# Fitting a nanobody to CMRF35-like molecule 7

The surface this nanobody covers on its target, CMRF35-like molecule 7 from Aplocheiloidei, spans loops, strands and a little helix, mixing charged side chains with nonpolar ones. The structures are computed rather than measured, so read every effect on binding as a prediction.

Target sequence: MKIRLIITIFLLGGLWETEALTGDVGQKVTIKCVHSYADTNVKYFCSGACSDRDVLITSRKPDSSGKYSIKDEGNTFYVTISDLKLEDSGTYWCGIERVGADTFVKVILTVKQSE

Starting nanobody: QVQLVESGGGLVQAGGSLRLSCAVSGRDFSKLNTGWFRQAPGKEREFVAGIRVALETTYVADSAKGRFTISRDNAKNSVYLQMDSLKPEDTALYYCAASEGRPDVPVFSVEGFDYWGQGTQVTVSS

Numbering is sequential along each chain, following no antibody scheme. Residues belong to the binder unless marked as the target's.

## Design 1

Problem: In the CDR3 loop, Pro103 rests against target Cys50 and Phe104. What does P103R do?

Solution: It ranks higher than the start and becomes the running best. Arg103 keeps both contacts, reaches target Trp93 and hydrogen-bonds to the backbone of target Ala49. Its long stem probably covers the nonpolar patch while its tip donates the bond.

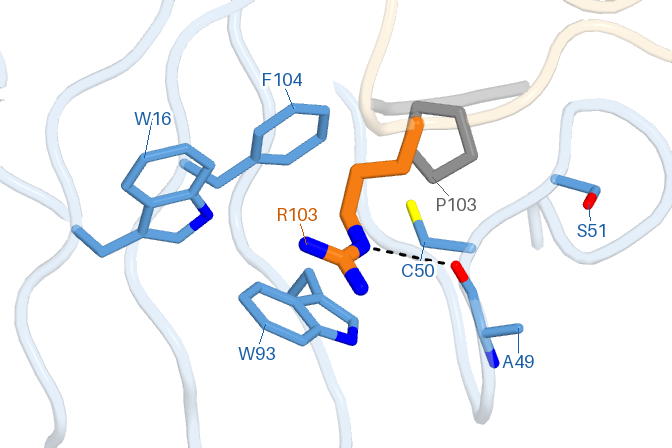
P103R near target Ala49, Cys50, Trp93 and Phe104, with the old side chain gray, the new orange and the target blue. Throughout, dashed lines are the polar contacts of just the one model drawn; the text follows the consensus of the predictions, so the two can differ.

## Design 2

Problem: Arg27 sits near the like-charged target Arg53, with which Glu100 forms a salt bridge. Leu55 touches target Val42, Tyr44 and Glu97. How do R27S, L55Y and E100D fare?

Solution: They come out far behind in the prediction, with no reliable placement. Tyrosine may crowd the leucine's site, or aspartate may be too short for the bridge.

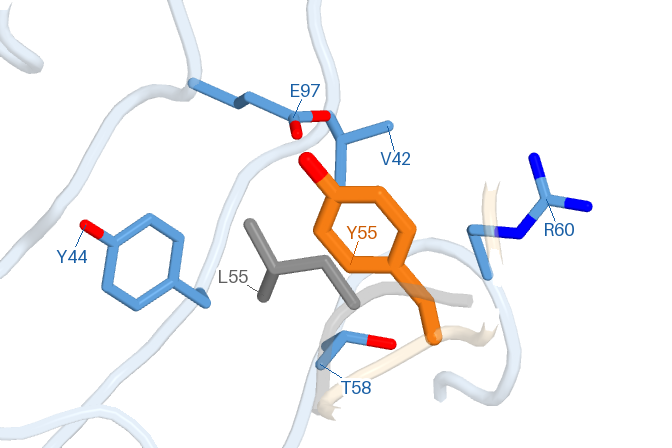
L55Y overlaid on the earlier pose, near target Val42, Tyr44 and Glu97.

## Design 3

Problem: In CDR2, Arg52 pairs with target Asp52, Glu97 and Asp102, and Leu55 meets target Tyr44. Gly101 bonds backbone to backbone with target Asp52. What follows from R52V, L55H and G101L?

Solution: The trio is computed to be strongly unfavorable, and its pose is uncertain. Valine cannot balance the acidic cluster, though the other substitutions may also contribute.

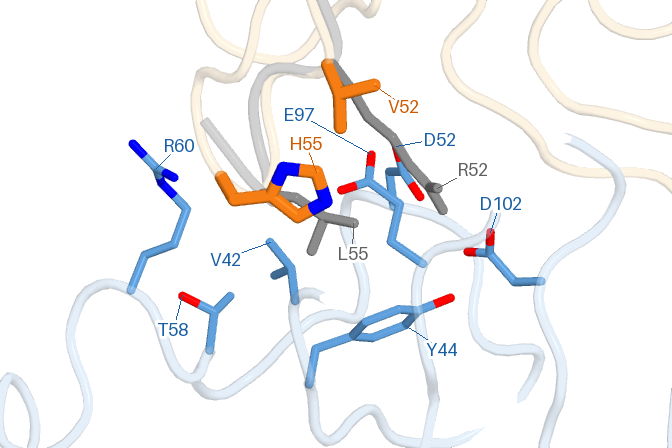
L55H and R52V overlaid on the earlier pose, near target Tyr44, Asp52, Glu97 and Asp102.

## Design 4

Problem: Asn33 hydrogen-bonds to target Asp52 and Tyr59 to target Glu97, while Pro106 lies on target Gly100 and Ala101. What about N33S, Y59L and P106L?

Solution: This design ranks much lower. Ser33 and Leu106 keep their positions' contacts, but Leu59 leaves target Glu97 for Val99, and Arg52 loses its bridge to target Asp52. A thinner polar network is the likely cost.

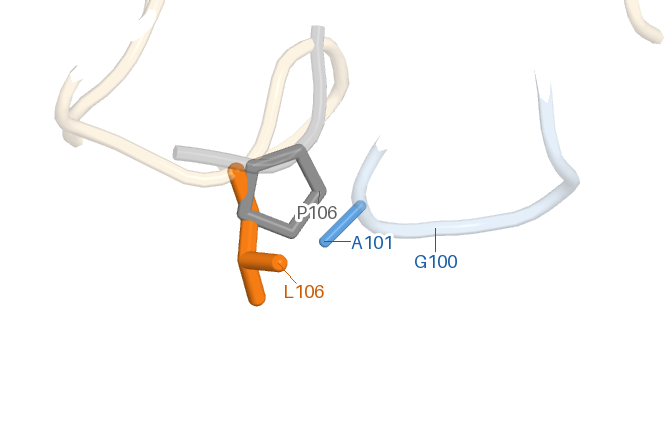
P106L beside target Gly100 and Ala101.

## Design 5

Problem: Lys31 leans on target Arg53, while Leu55 and Tyr59 both contact target Glu97. Where do K31W, L55Y and Y59R land?

Solution: Far behind in the prediction, without a dependable pose. Both designs containing L55Y fare poorly, which casts suspicion on bulk there without isolating it.

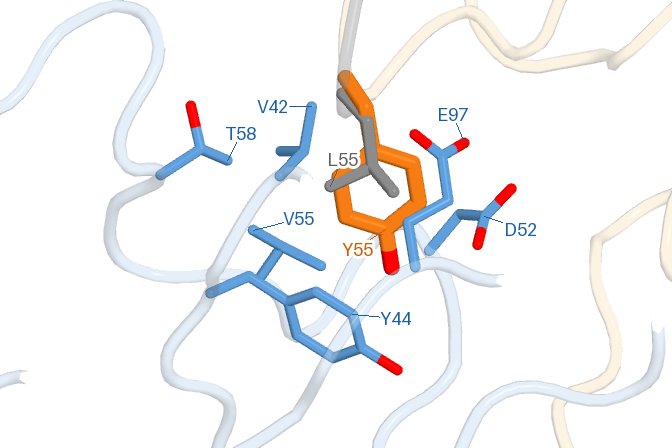
L55Y among target Val42, Tyr44, Val55 and Glu97.

## Design 6

Problem: Arg52 and Tyr59 each make a polar contact with target Glu97. What happens with R52Y and Y59F?

Solution: The pair is computed to be highly unfavorable, and no trustworthy arrangement emerges. Removing the charge at 52 and the hydroxyl at 59 probably leaves the target's acids short of partners.

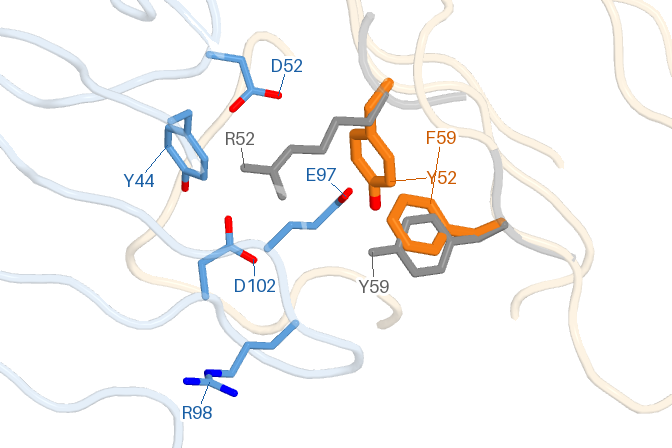
R52Y and Y59F overlaid on the earlier pose, near target Asp52, Glu97 and Asp102.

## Design 7

Problem: Target Arg53 lies near Arg27 and pairs with Glu100. How do R27Q and E100K compare with the running best?

Solution: They rank far lower, with the placement unresolved. Glutamine should relieve one repulsion, but Lys100 would replace a salt bridge with another repulsion.

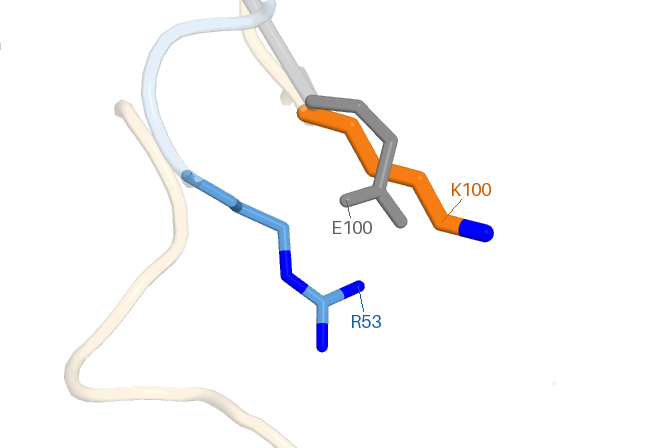
E100K beside target Arg53.

## Design 8

Problem: Arg52 bridges three target acids and hydrogen-bonds to target Tyr44, while Tyr59 bonds to target Glu97. What do R52K and Y59H yield?

Solution: The prediction puts them far behind. His59 keeps its bond, but Lys52 bridges only to target Glu97, and Glu100 loses target Asp52 and Arg53. Arginine's broad, branched tip seems to serve more partners than lysine's single amine can.

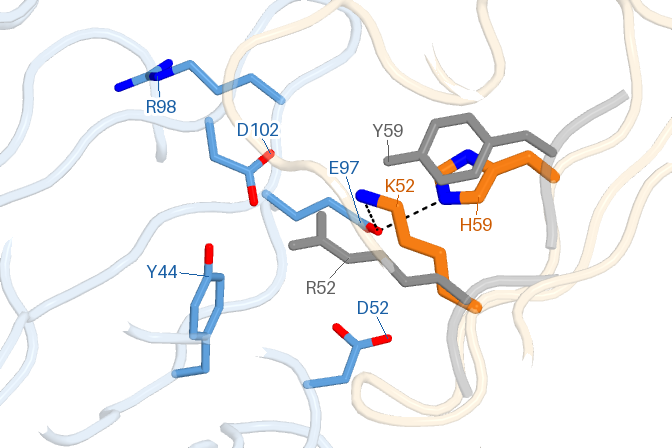
R52K and Y59H near target Tyr44, Asp52, Glu97 and Asp102.

## Design 9

Problem: Leu55 nestles against target Val42 and Tyr44. Glu56 pairs with target Lys61, and Glu100 with target Arg53. What comes of L55I, E56Q and E100P?

Solution: The set ranks much lower and has no convincing pose. Possible causes include two forfeited salt bridges and proline's constraint on the backbone.

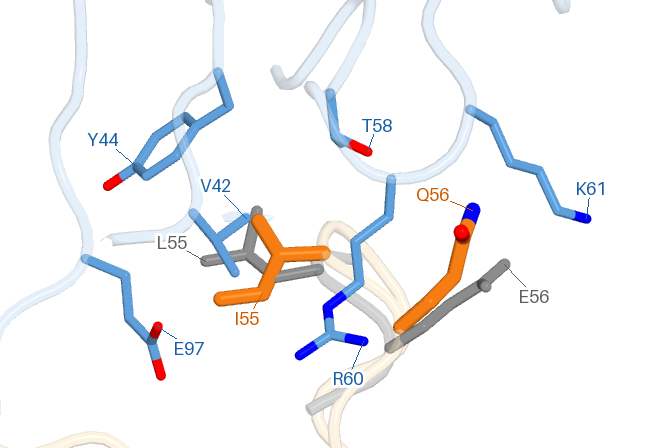
L55I and E56Q near target Val42, Tyr44, Arg60 and Lys61.

## Design 10

Problem: Arg103 bonds to target Ala49, Val105 grazes target Ala101, and Pro106 covers target Gly100 and Ala101. How do R103F, V105F and P106S perform?

Solution: Together they are computed to be strongly unfavorable. Phe103 retains the nonpolar contacts without the hydrogen bond, Phe105 finds no lasting partner, and Ser106 touches only target Gly100. The missing bond may explain part of the drop.

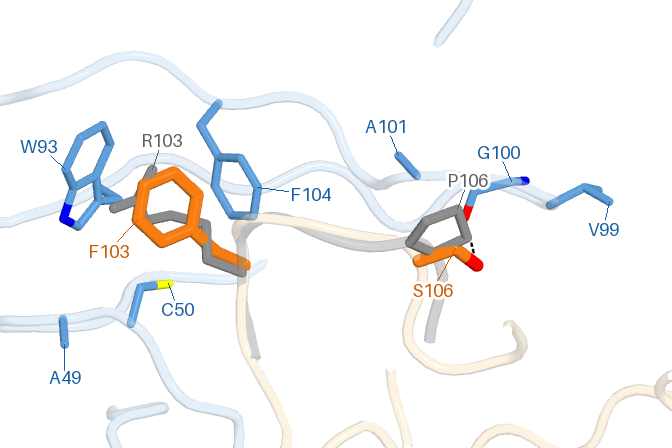
R103F and P106S near target Ala49, Trp93, Gly100 and Phe104.

## Design 11

Problem: Glu56 pairs with target Lys61, Asp104 has no consistent partner, and Pro106 meets target Gly100 and Ala101. What about E56Y, D104G and P106Y?

Solution: They come out ahead in the prediction, and all three are carried forward. Tyr56 spreads over target Thr58, Arg60 and Lys61, Gly104 brushes target Ala101, and Tyr106 touches target Val99 and Gly100. Broader packing may outweigh the lost salt bridge, though no substitution earns the credit alone.

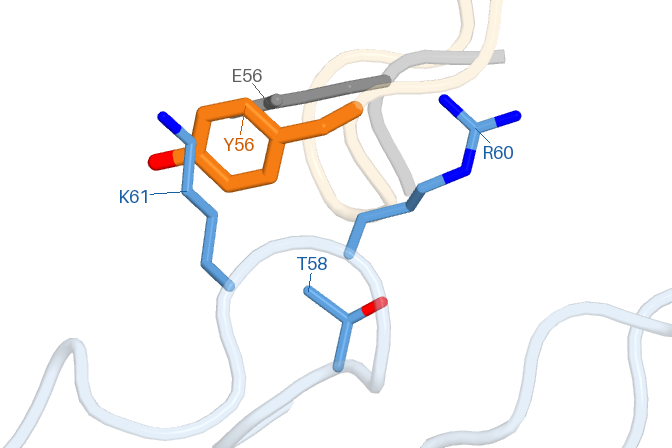
E56Y beside target Thr58, Arg60 and Lys61.

## Design 12

Problem: Tyr56 covers target Thr58, Arg60 and Lys61, and Tyr106 covers target Val99 and Gly100. What do Y56S and Y106F do?

Solution: The design ranks far lower. Phe106 keeps both contacts, whereas Ser56 only skims target Arg60 and Lys61, so losing the ring at 56 is the likelier cause.

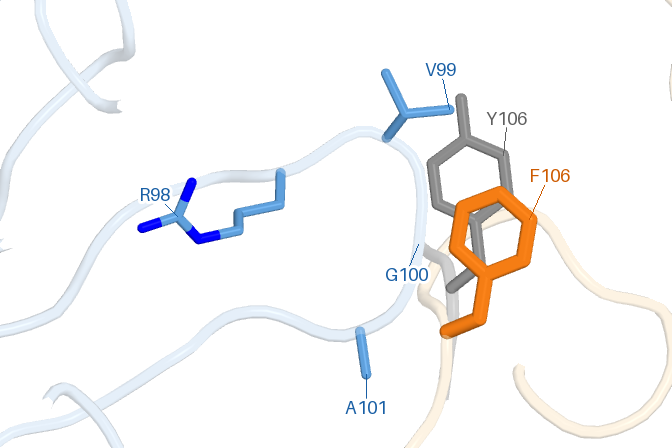
Y106F beside target Val99 and Gly100.

## Design 13

Problem: Gly104 lightly touches target Ala101. What is the effect of G104A?

Solution: The added methyl is computed to be unfavorable. Ala104 has no stable contact, Tyr59 loses target Glu97, and Tyr106 loses target Val99. Glycine may permit a loop shape that seats other residues better.

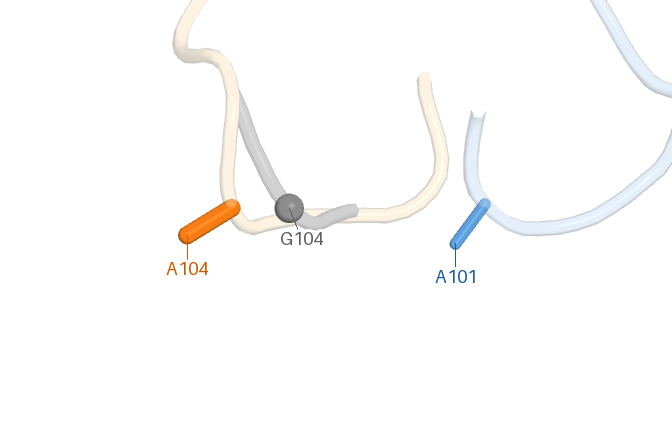
G104A near target Ala101.

## Design 14

Problem: Tyr106 lies against target Val99 and Gly100, while Phe108 makes no regular contact. Where do Y106S and F108H rank?

Solution: Higher, and both join the running best. Ser106 keeps target Gly100, and His108 takes over target Val99. Gly104 gains a backbone bond with target Asp102, and Arg103 bonds again to target Ala49, suggesting a better-seated CDR3.

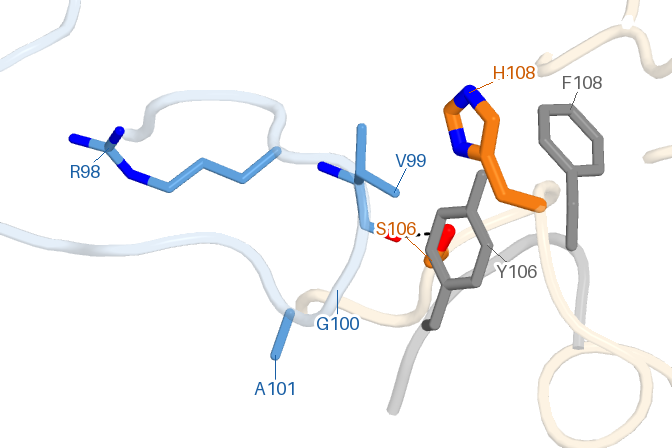
Y106S and F108H near target Val99 and Gly100.

## Design 15

Problem: Tyr56 spans target Thr58, Arg60 and Lys61, Arg103 bonds to target Ala49, and Val105 lacks a steady partner. How do Y56E, R103M and V105I fare?

Solution: They fall far behind in the prediction. Glu56 regains its salt bridge but touches only target Lys61, Met103 packs without the hydrogen bond, and Ile105 stays unengaged. The losses at 56 and 103 could both matter.

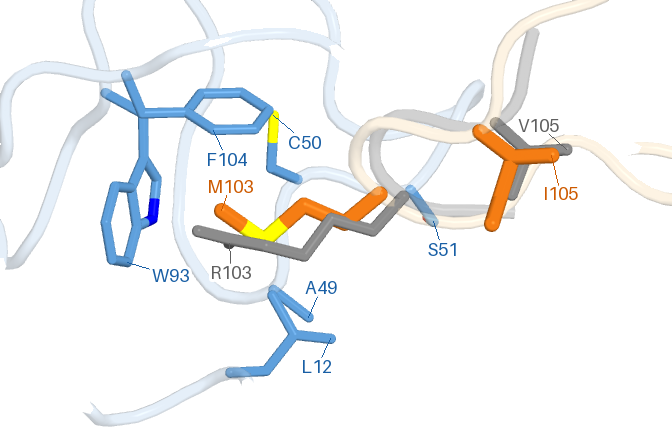
R103M and V105I near target Ala49, Cys50, Trp93 and Phe104.

## Design 16

Problem: In CDR2, Ala54 tucks against target Asp52 and Val55. What does A54F bring?

Solution: It ranks lower. Phe54 exchanges target Val55 for Arg53. His108 gains a bond to the backbone of target Val99, but Gly104 loses its bond with target Asp102. The large ring may shift the fit.

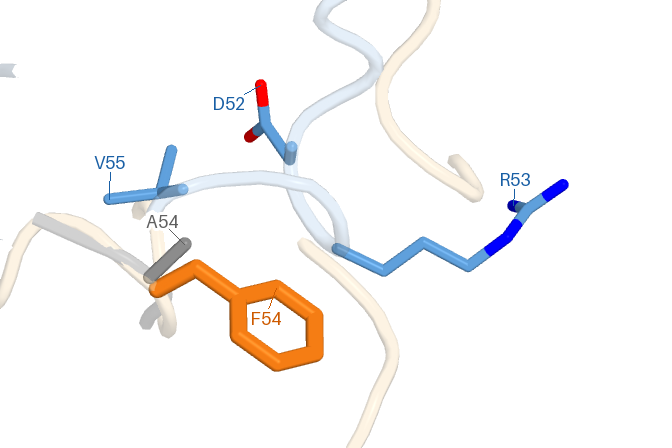
A54F beside target Asp52, Arg53 and Val55.

## Design 17

Problem: Ala54 still touches target Asp52 and Val55, and Val110 has no persistent contact. What happens when A54F comes with V110E?

Solution: The pair comes out about level in the prediction, so the running best stands. Phe54 again meets target Asp52 and Arg53, while Thr57 loses its bond to target Glu97. Glu110 appears to offset the ring's cost without engaging the target, which the contacts do not explain.

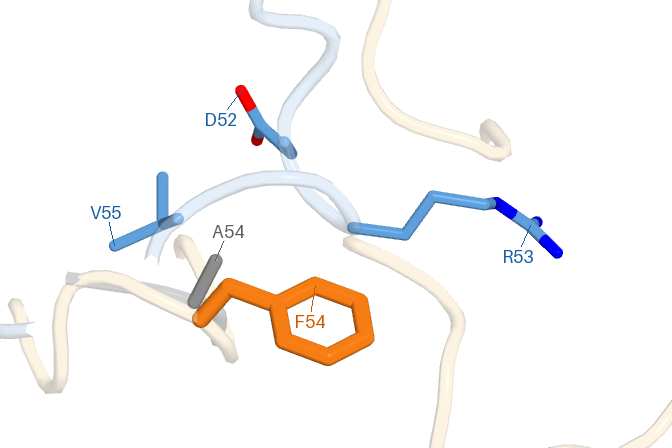
A54F near target Asp52, Arg53 and Val55.

## The overall best

Design 14 ranks far higher than the start, with a confidently predicted interface. It carries E56Y, P103R, D104G, P106S and F108H.

Its sequence: QVQLVESGGGLVQAGGSLRLSCAVSGRDFSKLNTGWFRQAPGKEREFVAGIRVALYTTYVADSAKGRFTISRDNAKNSVYLQMDSLKPEDTALYYCAASEGRRGVSVHSVEGFDYWGQGTQVTVSS

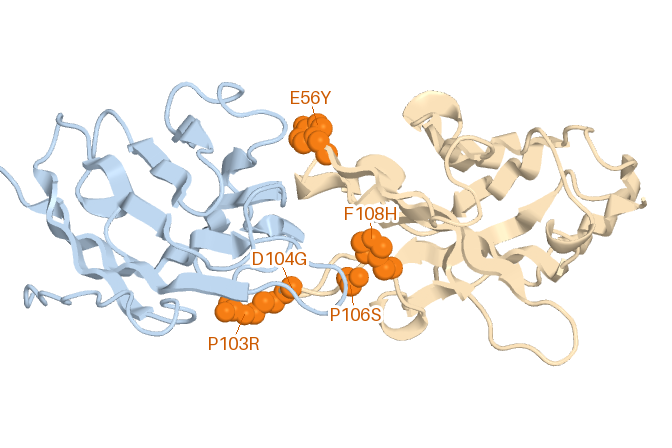
The whole complex, with the target pale blue, the binder pale orange and side chains that differ from the start as orange spheres.

## What this target wants

In CDR2, the predictions favor Arg52 facing target Asp52, Glu97 and Asp102, supported by hydrogen bonds from Thr57, Tyr59 and CDR1's Asn33. Nearby they favor a small residue at 54, leucine at 55 and tyrosine's broad ring at 56.

In CDR3, they favor a long hydrogen-bond donor, arginine, at 103, flexible glycine at 104, and small Ser106 paired with His108 along target Val99 and Gly100.

They argue against enlarging 54 or 104 alone. Every design replacing Arg52, Leu55, Tyr59, Glu100 or Arg103 also ranks far lower, although those substitutions always come with others, so their individual costs remain uncertain.